The target was a peptidylprolyl isomerase, possibly a single domain of it, from a bacterium of the FCB group. Its site combined the polar loop residues D37, P38, S39, D42 and D45 with hydrophobic L46, L54, I55 and F58, alongside D53, R78 and H81.

Target sequence: MRAAHIVVDNEALAEVLLTKAKAGADFSLLARTHSKDPSGSDGGDLGPFKPGDLIPAFEQLVQSLAPGDVGGALKTPRGFHVIKRIY

Starting nanobody sequence: QVKLEESGGGLVQAGGSLRLSCAASGSRFDYYDMGWFRQAPGKEREFVADIDDDGSETYYADSVKGRFTIYRDNYKNTVYLQMNSLKPEDTAVYYCNARNYLYTKQYWGQGTQVTVSS

Modelled complex:
Amino acid sequence: MRAAHIVVDNEALAEVLLTKAKAGADFSLLARTHSKDPSGSDGGDLGPFKPGDLIPAFEQLVQSLAPGDVGGALKTPRGFHVIKRIY
Amino acid sequence: QVKLEESGGGLVQAGGSLRLSCAASGSRFDYYDMGWFRQAPGKEREFVADIDDDGSETYYADSVKGRFTIYRDNYKNTVYLQMNSLKPEDTAVYYCNARNYLYTKQYWGQGTQVTVSS
Repeated sequence: MRAAHIVVDNEALAEVLLTKAKAGADFSLLARTHSKDPSGSDGGDLGPFKPGDLIPAFEQLVQSLAPGDVGGALKTPRGFHVIKRIY
Repeated sequence: QVKLEESGGGLVQAGGSLRLSCAASGSRFDYYDMGWFRQAPGKEREFVADIDDDGSETYYADSVKGRFTIYRDNYKNTVYLQMNSLKPEDTAVYYCNARNYLYTKQYWGQGTQVTVSS
């Protein structure tokens, strides 16, 4: 699997970004613009991962998405995640 | 995915100083919170110091506060532990650690021995 994410501190902003991403906005640009995570400079891209590499809640959400789809917002201790499944 | 290599350990007299280095190889050093742990003979590995991925926050065990300083250079992919006012109780193998909150796997170095003589 491969996914990208955007992490923000504000739930309302996360919902706005989720809506924009689902409507076809450039996910990479949204991540570079808004994400507080270090991956934001890479368009939020986490690279390939296998089952068990990431925390269960994140992986379960990615598994629930078709490739190219966007989901969330997922709450973690670091904030609210908007998540795109790449494959 | 990250390989860690510690250096800078050795024998030092009480009251002395050492600087440990941990060089990381692999991608995206700036993704990782970095830390130092130590293990004395017959004891469990214990936390020493930690630094956030961007260097903005540092954390220390009570036993080392005011004596040890952790810092990082993301350009050199290296985290350091400056150890001052060393005590015999600081004698241990010191391990470098890397982790990211989203990943289940942590990475450990092979360790470097620090011996503090009275």

Residues were numbered sequentially along each chain, not by an antibody scheme. Substitutions always refer to the binder. All structures and binding changes came from computational prediction, with none measured in the laboratory.

## T104L

The first candidate replaced T104 in CDR3, which hydrogen-bonded to the backbone of target G52 and D53. Predicted affinity fell. The complex could not be modelled with confidence, so leucine's contacts were unknown, but the threonine hydroxyl may have helped to position the loop in this starting background.

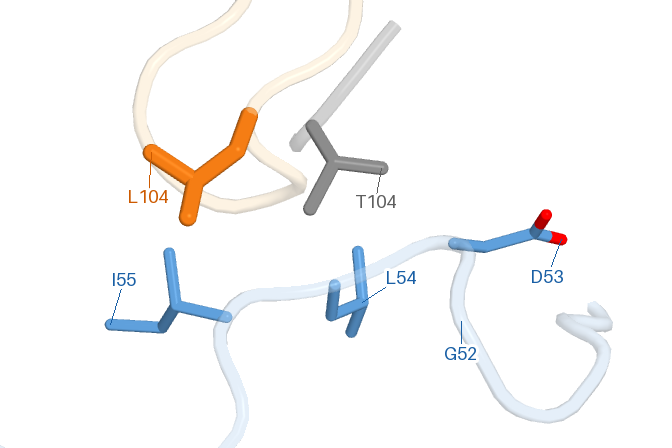
T104L, laid onto the earlier design's pose, with the old side chain in gray, the new one in orange and target G52, D53, L54 and I55 in blue. These views use one predicted model apiece and draw its polar contacts as dashes; only those that persist from model to model count as bonds in the text.

## Y103V

Valine replaced the neighbouring Y103, which rested against target L54. The calculation disfavored this substitution and gave no reliable binding pose. Valine may have been too short to cover L54.

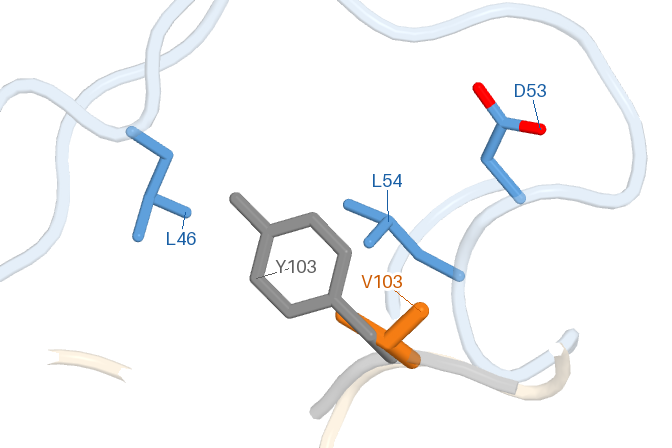
Y103V with target L46, D53 and L54.

## T104F

Phenylalanine was tried in place of T104, the partner of the target backbone at G52 and D53. It was expected to hurt binding. The pose was again uncertain, though the missing hydroxyl offered the same tentative explanation as for leucine.

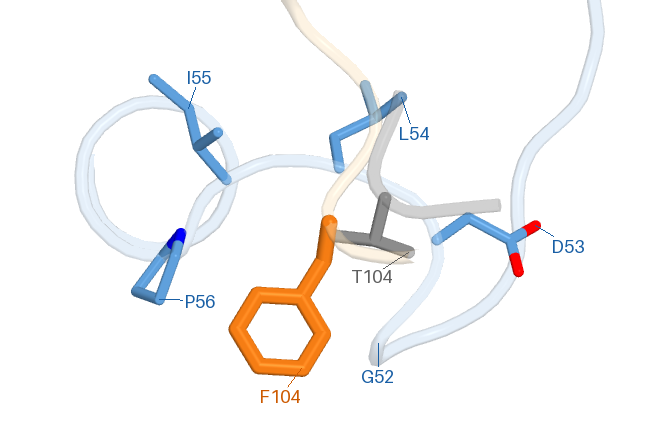
T104F with target residues G52 to P56.

## Y103R

The tyrosine lying against target L54 was changed to arginine. Predicted affinity rose, and this candidate became the running best. R103 kept the L54 contact and added a hydrogen bond to the backbone of target L46. Arginine probably suited the position because its long stem could cover a hydrophobic residue while its tip reached a polar partner.

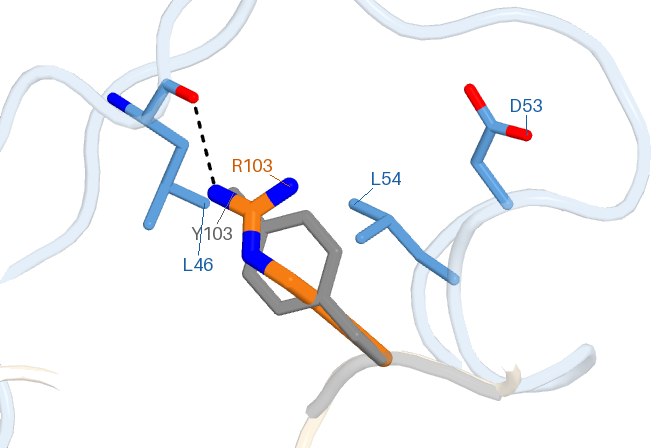
Y103R with target L46, D53 and L54.

## D53P, N100H, T104L and Q106D

This candidate combined D53P in CDR2 with N100H, T104L and Q106D in CDR3. Binder D53 had formed a salt bridge with target R78, while N100 and Q106 had no consistent partners. T104 had hydrogen-bonded to the backbone of target G52 and D53 and leaned against target D53 and L54.

The combination was predicted to stabilize the complex, and all four substitutions were carried forward. P53 lay against target P38, H100 grazed target L46, and D106 had no stable contact. L104 retained the main-chain hydrogen bond to target D53 and nestled against L54 and I55.

Elsewhere, binder Y31 gained hydrogen bonds to target D42 and the D45 backbone. R103 exchanged its bond to L46 for a salt bridge with target D53, and binder R28 lost hydrogen bonds to target S41 and the P38 backbone. No single substitution could be credited, but T104L, disfavored alone earlier, was accommodated in this altered background.

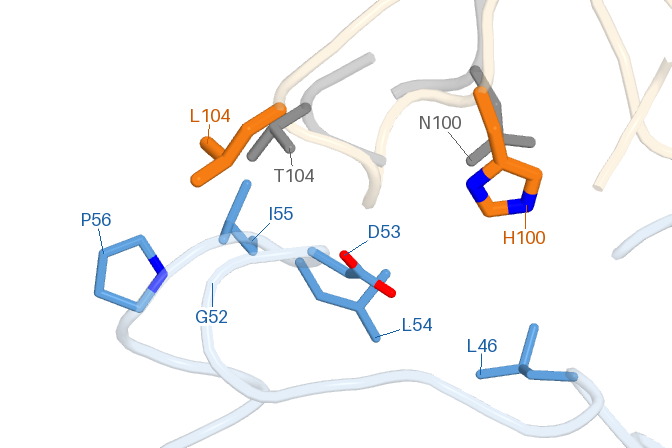
T104L and N100H with target L46 and residues G52 to P56.

## D30S

Serine replaced D30 in CDR1, which only brushed target P38. The substitution was favored by the calculation and joined the running best. S30 made the same marginal contact, so the contacts did not explain the gain. Removing a negative charge near the target's aspartate-rich loop may have eased repulsion.

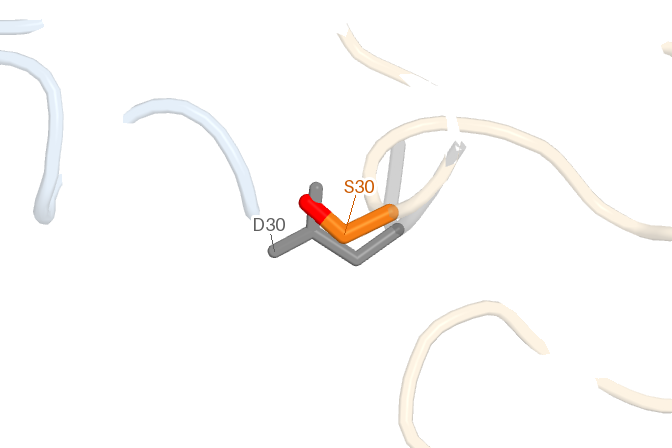
D30S, with no target residue close enough to be drawn.

## R28A

In the running best, R28 of CDR1 formed a salt bridge with target D45 and lay along L46 and G47, although it was also near the positive charge of target R2. Its replacement by alanine was predicted to destabilize the complex greatly. A28 made no lasting contact, and binder Y31 lost touch with L46. The arginine's favorable interactions apparently outweighed any repulsion from R2.

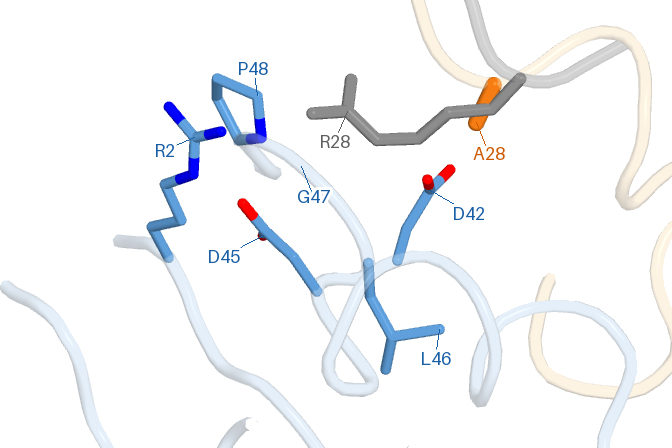
R28A with target R2, D42 and residues D45 to P48.

## Y31R

Arginine was substituted for Y31 in CDR1, which covered target P38, S39, D45 and L46 and hydrogen-bonded to D42 and the D45 backbone. Predicted affinity fell sharply. R31 still met P38 and S39, kept the backbone bond and formed a salt bridge with D42, but no longer packed against D45 or L46. Complementary charge seemed a poor replacement for the broad face of an aromatic ring.

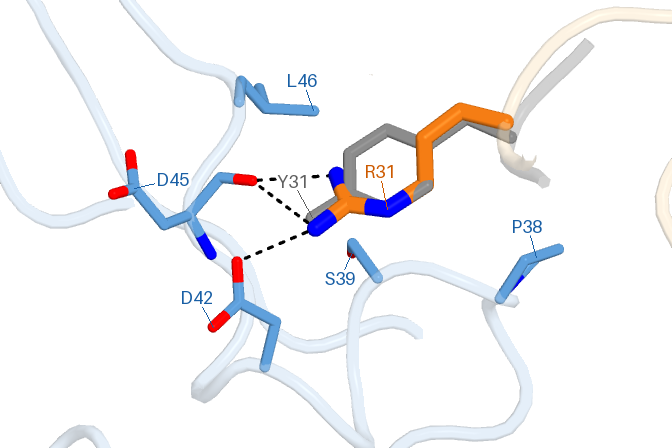
Y31R with target P38, S39, D42, D45 and L46.

## S30D, Y101H, R103F and L104I

Here S30D accompanied Y101H, R103F and L104I. S30 had skimmed target P38, and Y101 had hydrogen-bonded to target D37 while resting on R78 and H81. R103 had paired with target D53 and touched L54, while L104 had contacted L54, I55 and the D53 backbone.

The calculation strongly disfavored the set. H101 touched and hydrogen-bonded to R78 but lost D37 and H81, and F103 lay against target D53 and L54 without a salt bridge. D30 and I104 kept their predecessors' contacts, while binder R28 left L46 and gained a salt bridge with D42. The lost CDR3 interactions and the restored negative charge at position 30 were all plausible causes, but could not be separated.

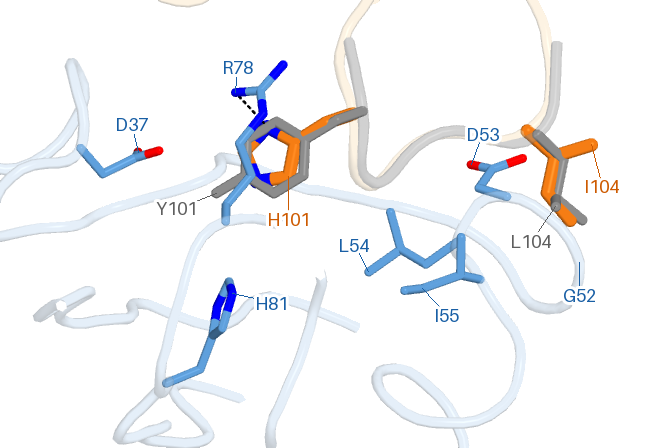
Y101H and L104I with target D37, residues G52 to I55, R78 and H81.

## Y31D

Aspartate replaced Y31, whose ring spanned target P38, S39, D45 and L46 and whose hydrogen bonds reached D42 and D45. This was expected to hurt binding severely. D31 contacted only S39, and new interactions of binder R28 with D42 and D45 did not compensate. A short, acidic side chain probably both left the surface uncovered and repelled the nearby aspartates.

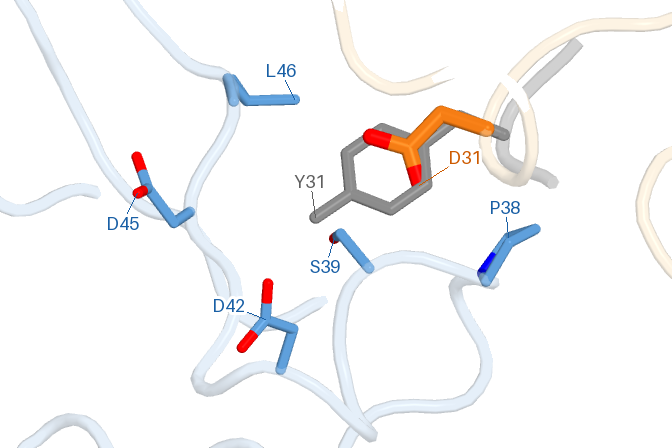
Y31D with target P38, S39, D42, D45 and L46.

## Y31S

The same tyrosine, with its contacts between target P38 and L46, was changed to serine. A large drop in predicted affinity followed. S31 had only faint contact with P38 and S39, although binder R103 gained a hydrogen bond to the backbone of target P48. Because serine is uncharged, this suggested that losing the ring and its reach was costly even without repulsion.

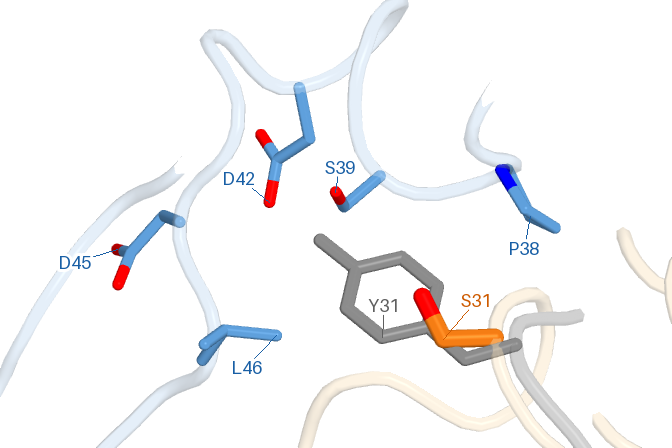
Y31S with target P38, S39, D42, D45 and L46.

## R28W

Tryptophan took the place of R28, which paired with target D45 and ran along L46 and G47. The substitution was predicted to destabilize the complex substantially. W28 preserved the contacts with L46 and G47, but the salt bridge disappeared and Y31 again lost L46. Bulk alone seemed insufficient at this position.

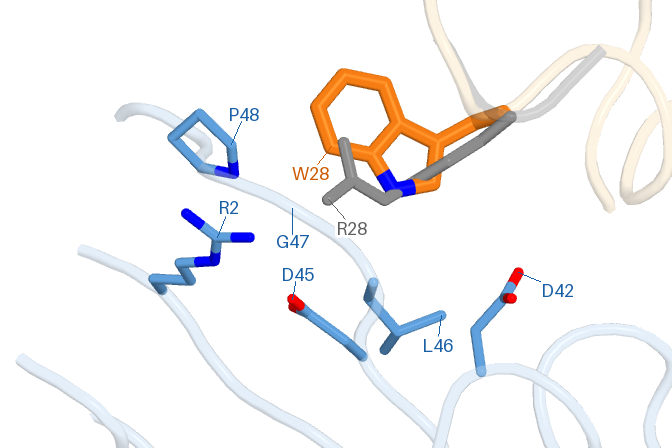
R28W with target R2, D42 and residues D45 to P48.

## Y31E

Glutamate was tested in place of Y31, removing the ring from target P38, S39, D45 and L46 and the hydroxyl from beside D42. It was heavily disfavored by the calculation. Like aspartate, E31 touched only S39, and R28 made the same new contacts with D42 and D45. The extra length evidently did not make an acid suitable for this acidic loop.

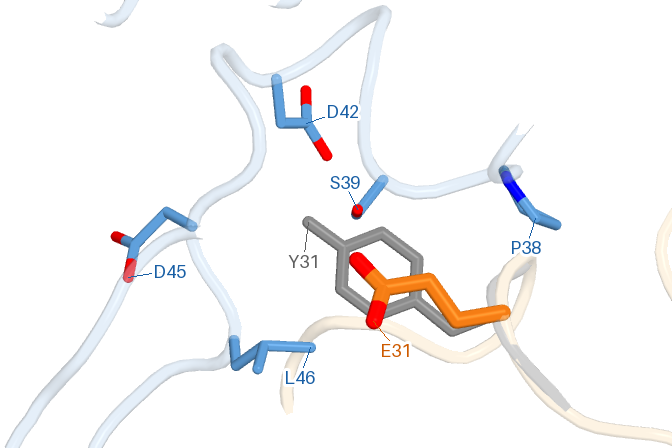
Y31E with target P38, S39, D42, D45 and L46.

## S30D, P53N, L104T and D106Q

This candidate restored the starting residues at positions 30, 104 and 106 and put asparagine at binder position 53. S30 had grazed target P38 and P53 had sat against it. L104 had contacted target L54, I55 and the D53 backbone, while D106 had no regular partner.

Predicted affinity fell steeply. D30 and N53 scarcely met P38, and Q106 remained unengaged. T104 hydrogen-bonded to the backbone of target G52 and D53 but lacked the leucine's hydrophobic contacts. Binder R28 also moved away from target R2, losing its D45 salt bridge and L46 contact. Weaker anchoring of both CDR1 and CDR3 may have contributed, though no substitution was isolated.

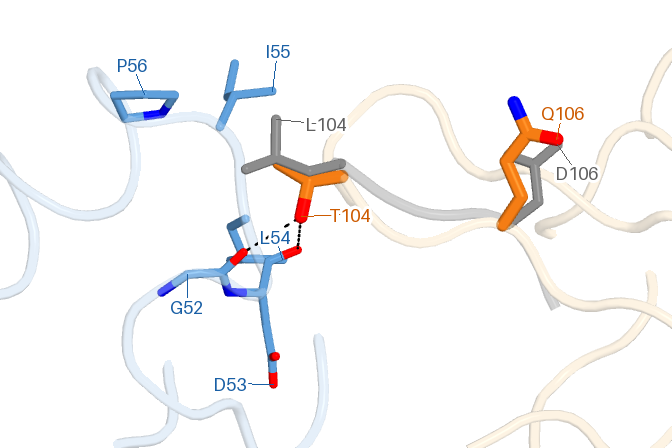
L104T and D106Q with target residues G52 to P56.

## S30G

Glycine replaced S30, which lay at the fringe of target P38. Predicted affinity was essentially unchanged, and serine was retained. G30 was just as peripheral, suggesting that the earlier gain came from removing aspartate rather than from the serine hydroxyl.

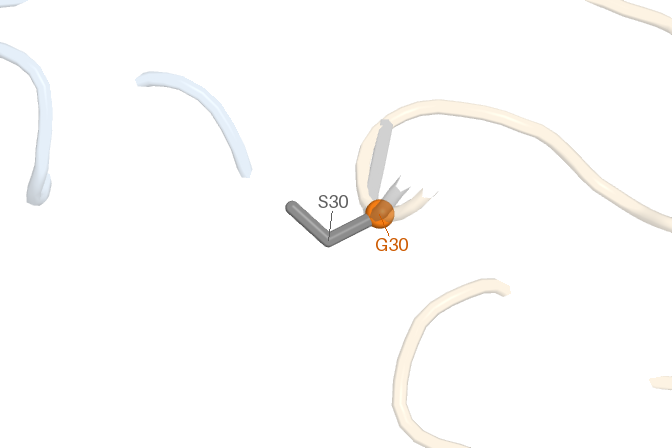
S30G, with no target residue near enough to be drawn.

## R28H

Histidine was substituted for R28, the residue bridging to target D45 and lying over L46 and G47. This was expected to hurt, though less than alanine or tryptophan. H28 touched D45 without a salt bridge and lost L46 and G47. Being shorter and mostly neutral, histidine probably could not supply arginine's combination of reach and charge.

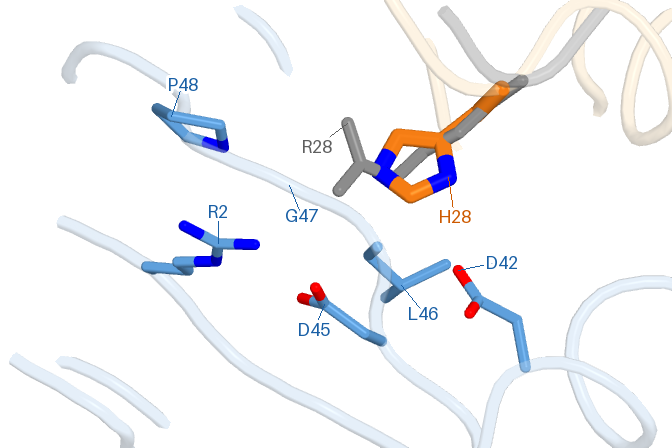
R28H with target R2, D42 and residues D45 to P48.

## The resulting design and the target's preferences

The best design overall carried D30S, D53P, N100H, Y103R, T104L and Q106D. Its predicted affinity was far above that of the starting nanobody, and its interface was modelled with confidence.

Final nanobody sequence: QVKLEESGGGLVQAGGSLRLSCAASGSRFSYYDMGWFRQAPGKEREFVADIDPDGSETYYADSVKGRFTIYRDNYKNTVYLQMNSLKPEDTAVYYCNARHYLRLKDYWGQGTQVTVSS

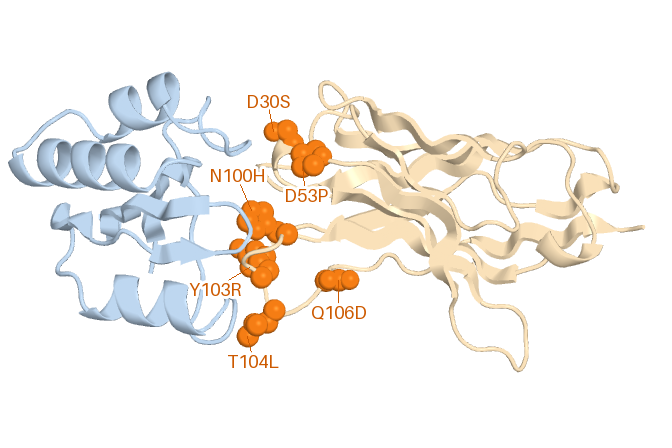
The final complex, with the target in pale blue, the binder in pale orange and side chains that differ from the start as orange spheres.

In CDR1, the predictions favored arginine at position 28, pairing with target D45, and tyrosine at 31, combining broad packing with hydrogen bonds to the acidic loop. They disfavored alanine, tryptophan and histidine at 28, and small or charged residues at 31. Position 30 was best kept small and neutral, avoiding aspartate.

In CDR3, they favored arginine over tyrosine or valine at 103, where it covered target L54 and paired with target D53. Leucine at 104, against L54 and I55, and proline at binder position 53, against P38, were favored only as part of a combination. In the starting background, leucine and phenylalanine at 104 were both disfavored.

The modelled interface also rested on binder D33 pairing with target R78, Y101 engaging D37, R78 and H81, and L102 meeting L46, I55 and F58, although none was tested alone. Overall, the predictions favored long side chains that joined packing to a polar interaction, arranged around hydrophobic CDR3 contacts and main-chain hydrogen bonds to target D53 and I55.